Engineer: The target is a DUF309 domain-containing protein from an Acidobacteriota bacterium.

Target sequence: MARATSAVAGARRISLPRCVRPCGAEHERVTKPDFATYFLEGIHNFNSRKFWEAHESWETLWLEAESDLEQFLQGLIQIAAAYHHVQRGTYRGAPRLFAAGLKRLEAFPLVHCGLDRTKVDAAARRHAEWLKSAPKEPLAAGEYPKLHVPDEAAVAPTRLQW

Starting minibinder sequence: MTLEEIIREGRRLMAEARRAGSPASAETVRRLLELARELEELIERMERSGRASEAELDLAYGFVGQMAQTGMEARKARYRYLRALAARAAR

Analyst: All the structures and binding outcomes here are computed rather than measured.

Engineer: Is predicted binding better after changing the binder's K to E at position 76 and L to M at position 82?

Analyst: No, it's predicted to be far worse. K76, in the binder's third helix, hydrogen-bonds to the backbone of target W62 and A65, lies against W62 and L63, and forms a salt bridge with E70. The variant has no reliable placement. Glutamate would plausibly repel E70, though position 82, which had no steady contact, changes too.

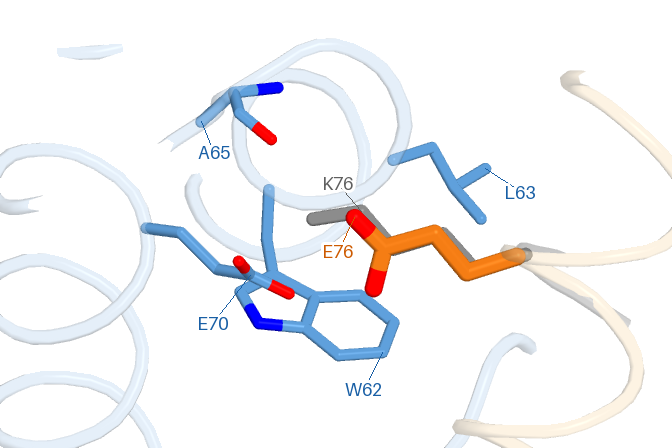
K to E at position 76, overlaid on the earlier pose near target W62, L63, A65 and E70, with the old side chain gray, the new one orange and target residues blue. Only one of the repeated predictions is pictured each time, with dashes for its possible hydrogen bonds; the text follows the consensus of the predictions, so the two can differ.

Engineer: Evaluate G to M at position 65 with K to W at position 76.

Analyst: It probably underperforms the working design by a wide margin, and its docking is uncertain. Tryptophan offers bulk but no charge for target E70. Binder G65 had no regular contact, though methionine could add crowding.

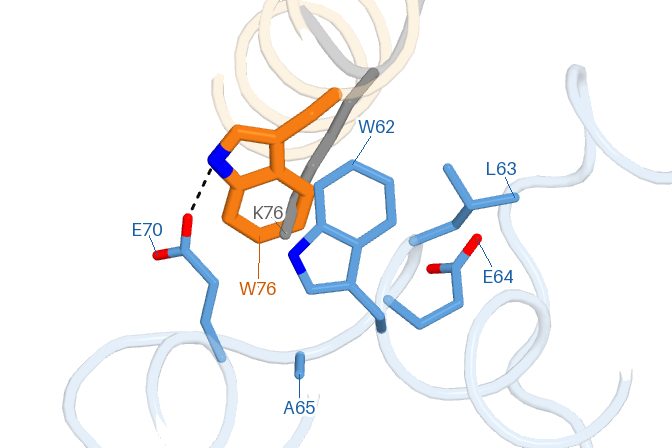
K to W at position 76, beside target W62, L63 and E70.

Engineer: Describe the change in predicted affinity from R to H at position 83.

Analyst: Predicted affinity falls. Binder R83, late in the third helix, forms a salt bridge with target E64. Histidine is shorter and mostly uncharged, so it likely cannot keep that pairing. No dependable pose emerges.

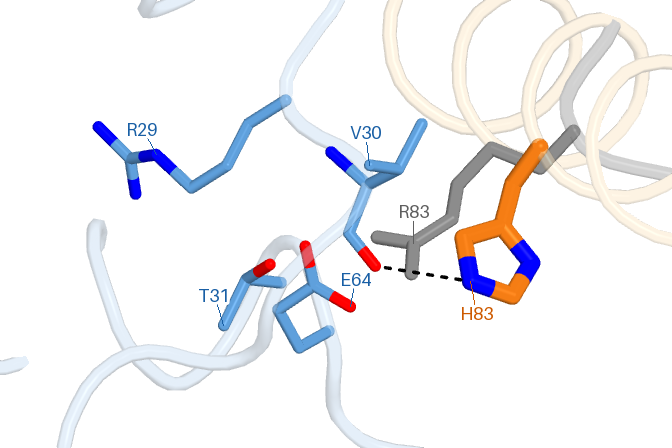
R to H at position 83, near target R29, V30 and E64.

Engineer: Does E to K at position 54 with Y to K at position 79 improve or worsen predicted binding?

Analyst: It worsens predicted binding greatly, leaving the pose unresolved. Binder E54 paired with target R92, while Y79 rested against target E64 and hydrogen-bonded to it. One lysine puts like charges together and the other removes an aromatic surface; either could be responsible.

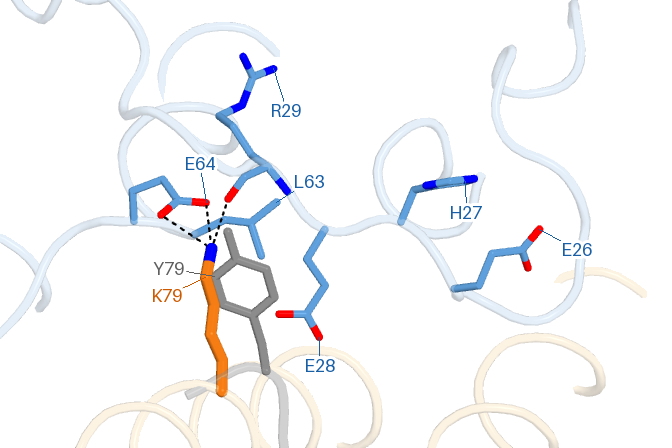
Y to K at position 79, near target E26, L63 and E64.

Engineer: Is weaker binding predicted with R to A at position 80?

Analyst: Yes, weaker binding is predicted. Binder R80 donates a hydrogen bond to the backbone of target A65, which alanine's methyl group cannot do. That loss may be why the variant finds no convincing position.

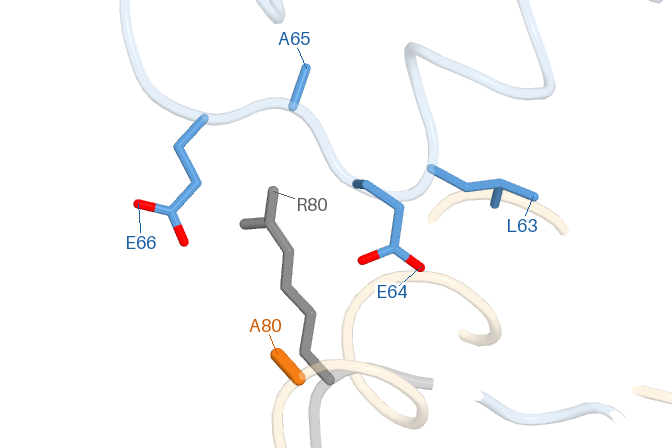
R to A at position 80, near target E64, A65 and E66.

Engineer: Is predicted binding better after A to V at position 68?

Analyst: Better, yes, in the prediction, and this becomes the working design. The binder shifts on the target, but neither residue at this third-helix position makes a consistent contact, so the contacts don't explain the gain.

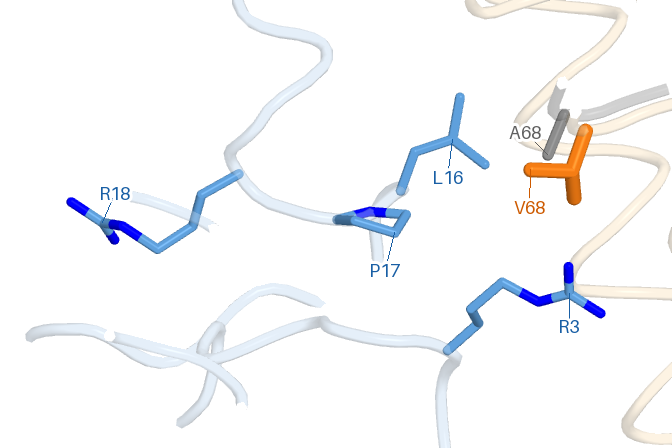
A to V at position 68, near target L16, P17 and R18.

Engineer: How does R to A at position 37 with G to E at position 62 compare?

Analyst: It probably matches the working design, which stays. Binder R37, in the second helix, leaned on target L16; in the shifted pose, alanine only grazes S15. Position 62 just brushes target R96 before and after. The arginine appears dispensable in this pairing.

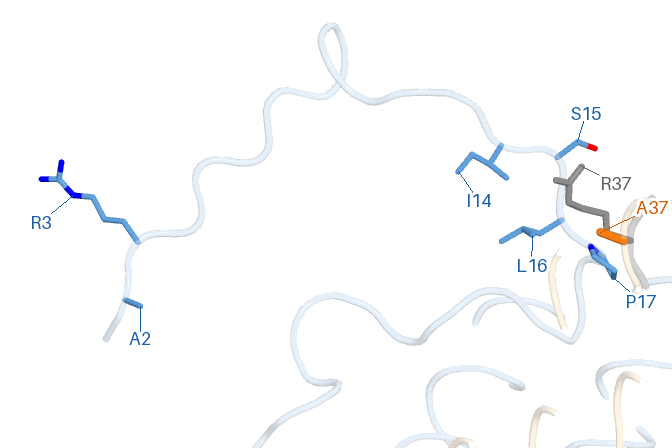
R to A at position 37, near target I14, S15 and L16.

Engineer: What happens to predicted affinity with E to R at position 47 and V to A at position 64?

Analyst: It falls, and the pose moves. Binder E47 formed a salt bridge with target R92, whereas arginine holds no contact. Charge reversal is a likely cause, but trimming binder V64, which has no stable target contact, could affect the binder's own packing.

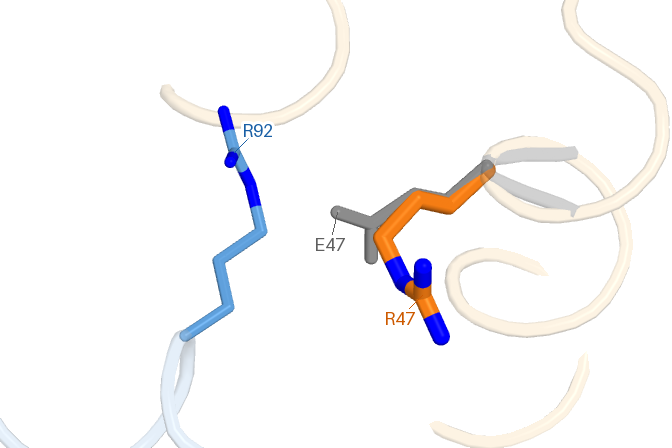
E to R at position 47, near target R92.

Engineer: Can you tell me whether R to K at position 37 with E to N at position 40 helps or hurts?

Analyst: It hurts predicted binding badly, and no trustworthy pose remains. Binder R37 lay against target L16, and E40 only skimmed target H85. Since alanine was tolerated at 37, losing the acid at 40 is the stronger suspect, although its faint contact explains little.

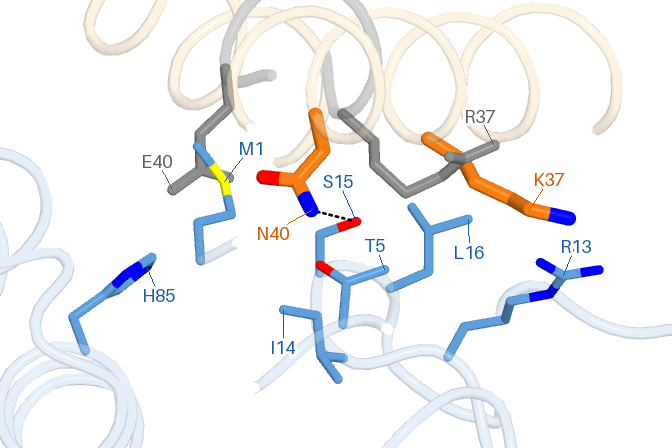
R to K at position 37 and E to N at position 40, near target R13, L16 and H85.

Engineer: Is the design with E to N at position 34 and K to Q at position 76 expected to bind less well?

Analyst: Yes, much weaker binding is predicted, with no settled pose. Binder E34 had no lasting contact. Glutamine can donate hydrogen bonds but lacks lysine's charge for target E70. The repeated setbacks at 76 suggest lysine matters, though each includes another substitution.

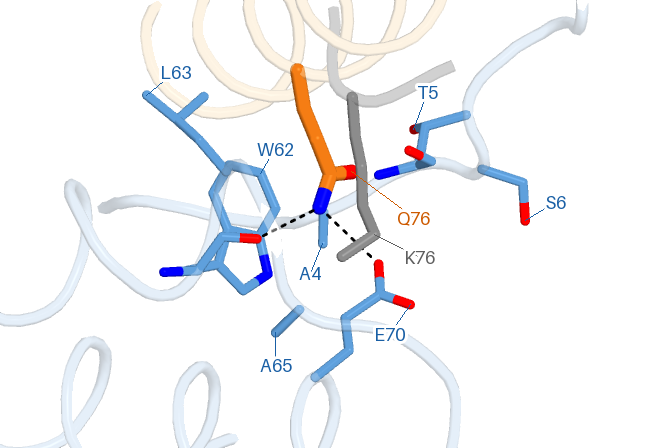
K to Q at position 76, near target W62, A65 and E70.

Engineer: Is predicted binding better after L to F at position 33 and R to E at position 37?

Analyst: Yes, it's predicted to be better, and both carry forward. Binder L33 touched target L16; the broader phenylalanine covers L16 and P17. E37 leaves L16 and forms a salt bridge with target R13. Both changes suit this loop's mix of nonpolar and basic residues, so neither gets sole credit.

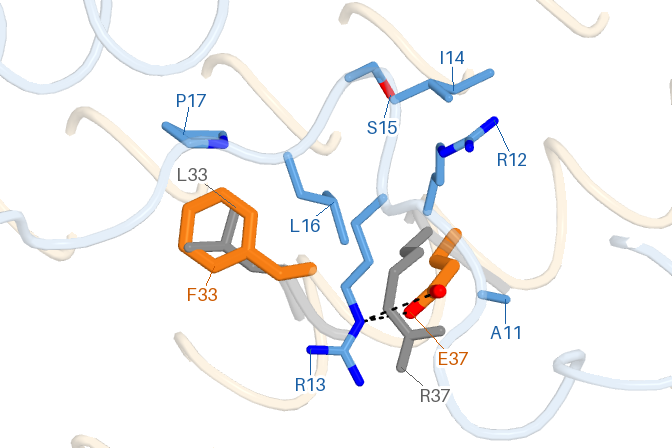
L to F at position 33 and R to E at position 37, near target R13, L16 and P17.

Engineer: Evaluate F to Y at position 33 with E to D at position 54.

Analyst: It probably outperforms the working design and replaces it. The ring at 33 moves from target L16 and P17 to P17 and V20, while the shorter D54 keeps the salt bridge to target R92. Binder R75 gains contact with target L63, and binder E40 loses a hydrogen bond to target S15. Either substitution might drive the gain.

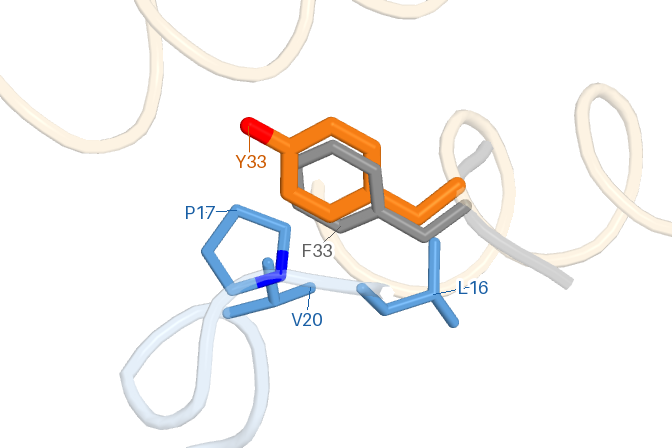
F to Y at position 33, near target L16, P17 and V20.

Engineer: Describe the effect of Y to F at position 33 with G to N at position 65.

Analyst: Predicted affinity falls. The pose shifts, the ring at 33 loses target P17 and V20, and N65 scarcely reaches target R96. Binder R83 picks up target V30, but binder R75 lets go of L63. Phenylalanine made contacts here earlier, so the asparagine may be what displaces the binder.

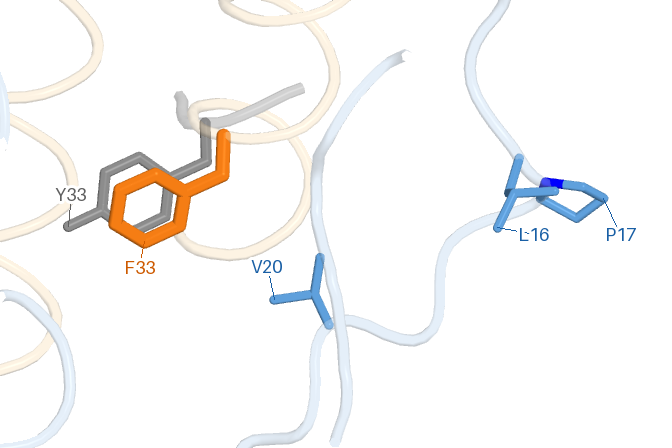
Y to F at position 33, near target L16, P17 and V20.

Engineer: Does Y to W at position 61 with F to I at position 63 improve or worsen predicted binding?

Analyst: Neither; the prediction looks neutral, so the working design stays. Binder Y61, in the third helix, covered target R92 and G93, and the larger tryptophan adds H85 and T90. Binder R75 also gains a hydrogen bond to target R18's backbone. Position 63 has no steady target contact either way, but might offset these gains through internal packing.

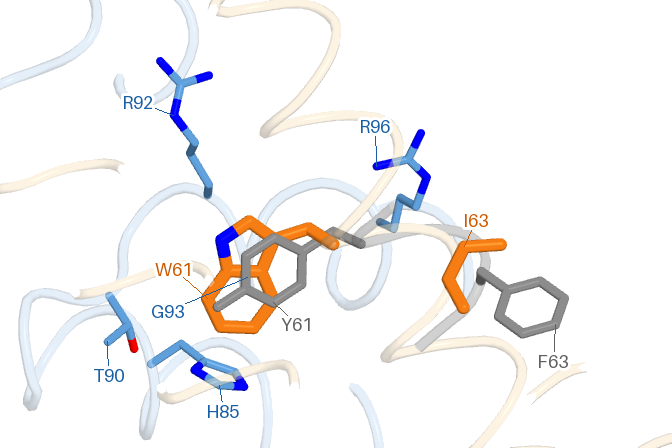
Y to W at position 61 and F to I at position 63, near target H85, T90, R92 and G93.

Engineer: Is weaker binding predicted for I to L at position 43 with Y to W at position 61?

Analyst: No, better binding is predicted, and both join the working design. W61 again extends to target H85 and T90. Position 43 has no regular target contact before or after, but the pose shifts, bringing binder E41 against target R13 and binder E44 against target T90. Tryptophan's value may depend on the accompanying substitution.

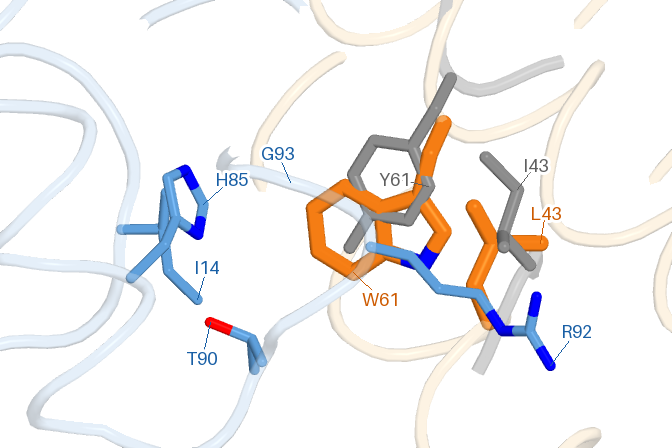
I to L at position 43 and Y to W at position 61, near target I14, H85, T90 and R92.

Engineer: Is predicted binding better after W to Y at position 61 and V to A at position 68?

Analyst: No, it's predicted to be far worse. Tyrosine retains only target R92, giving up H85, T90 and G93. Binder V68 by now rests on target L16, a contact alanine loses, and binder E41 leaves target R13. Both smaller side chains plausibly cost useful packing.

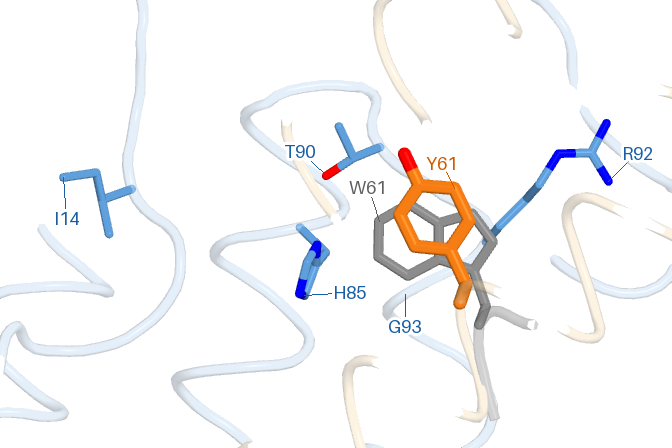
W to Y at position 61, near target H85, T90, R92 and G93.

Engineer: Evaluate V to I at position 29.

Analyst: It probably matches the working design, so it isn't kept. The longer isoleucine, in the second helix, reaches target V20, which valine did not, but binder E41 loses its contact with target R13. The two effects may cancel.

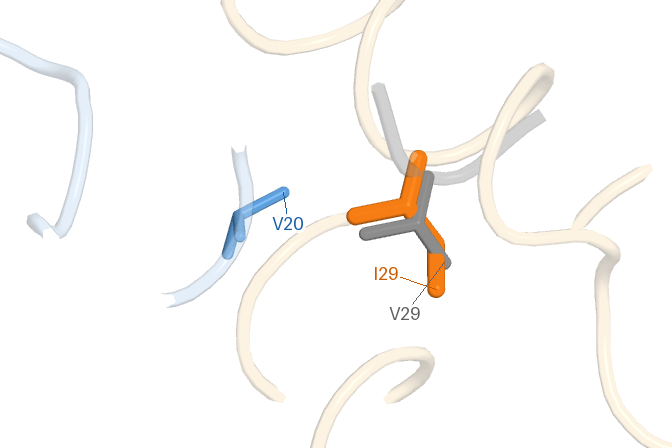
V to I at position 29, near target V20.

Engineer: How does predicted affinity change with Y to L at position 33 and E to I at position 40?

Analyst: It falls sharply. Binder Y33 lightly touched target S15, L16 and P17, and E40 lay against target I14; neither replacement holds a contact. As the pose moves, binder R80 gains a hydrogen bond to target A65's backbone, but binder E41 and Y79 lose target R13 and E26, respectively. Nonpolar I14 evidently doesn't guarantee a place for isoleucine, though the leucine may share the blame.

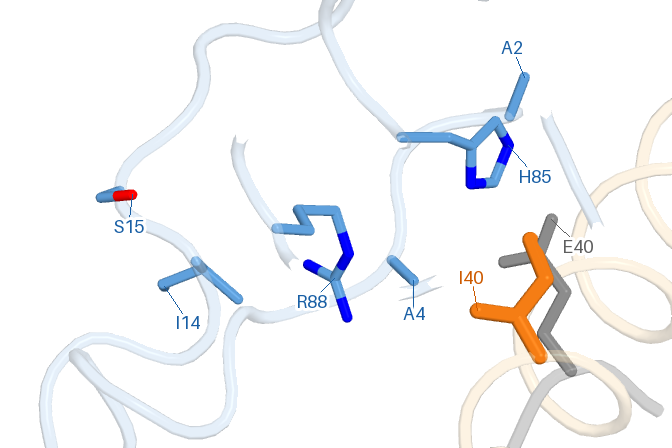
E to I at position 40, near target I14, S15 and H85.

Engineer: Which design is best overall?

Analyst: The one carrying Y33, E37, L43, D54, W61 and V68. It is predicted to bind far better than the start, with a confidently modelled interface.

Final sequence: MTLEEIIREGRRLMAEARRAGSPASAETVRRLYELAEELEELLERMERSGRASDAELDLAWGFVGQMVQTGMEARKARYRYLRALAARAAR

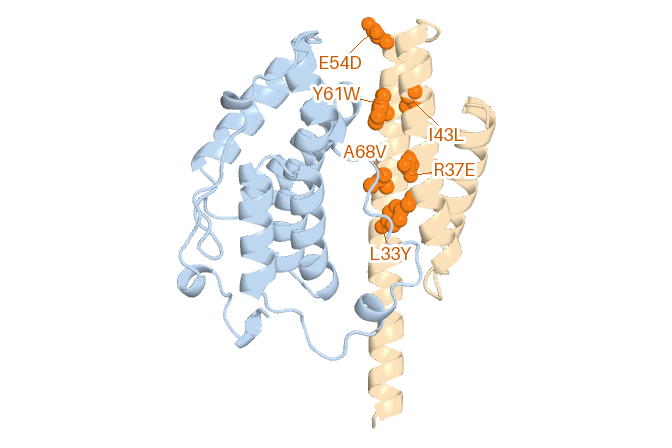
The final complex, with the target pale blue, the binder pale orange and side chains that differ from the start as orange spheres.

Engineer: What does this target want from a binder?

Analyst: The predictions favor complementary charges around a few packing contacts. Binder acids E47, D54 and D58 surround target R92, while E41 and E44 pair with target R13. Farther along the third helix, basic residues suit the target's acids: R75 meets E26 and E59, K76 meets E70 and nearby backbone, and R83 meets E64.

For packing, they favor tryptophan at 61 against target H85, T90, R92 and G93, in the company of binder L43. Binder V68 sits on target L16, M72 on W62, and Y79 on E26, L63 and E64. Y33 and E37 arrived with predicted gains but aren't among the final model's main contacts.

The predictions argue against shortening R80 or R83 and, from paired substitutions only, against replacing K76 or E40, putting positive charges opposite target R92, or shrinking 61 and 68 together. An added contact alone doesn't ensure better predicted binding.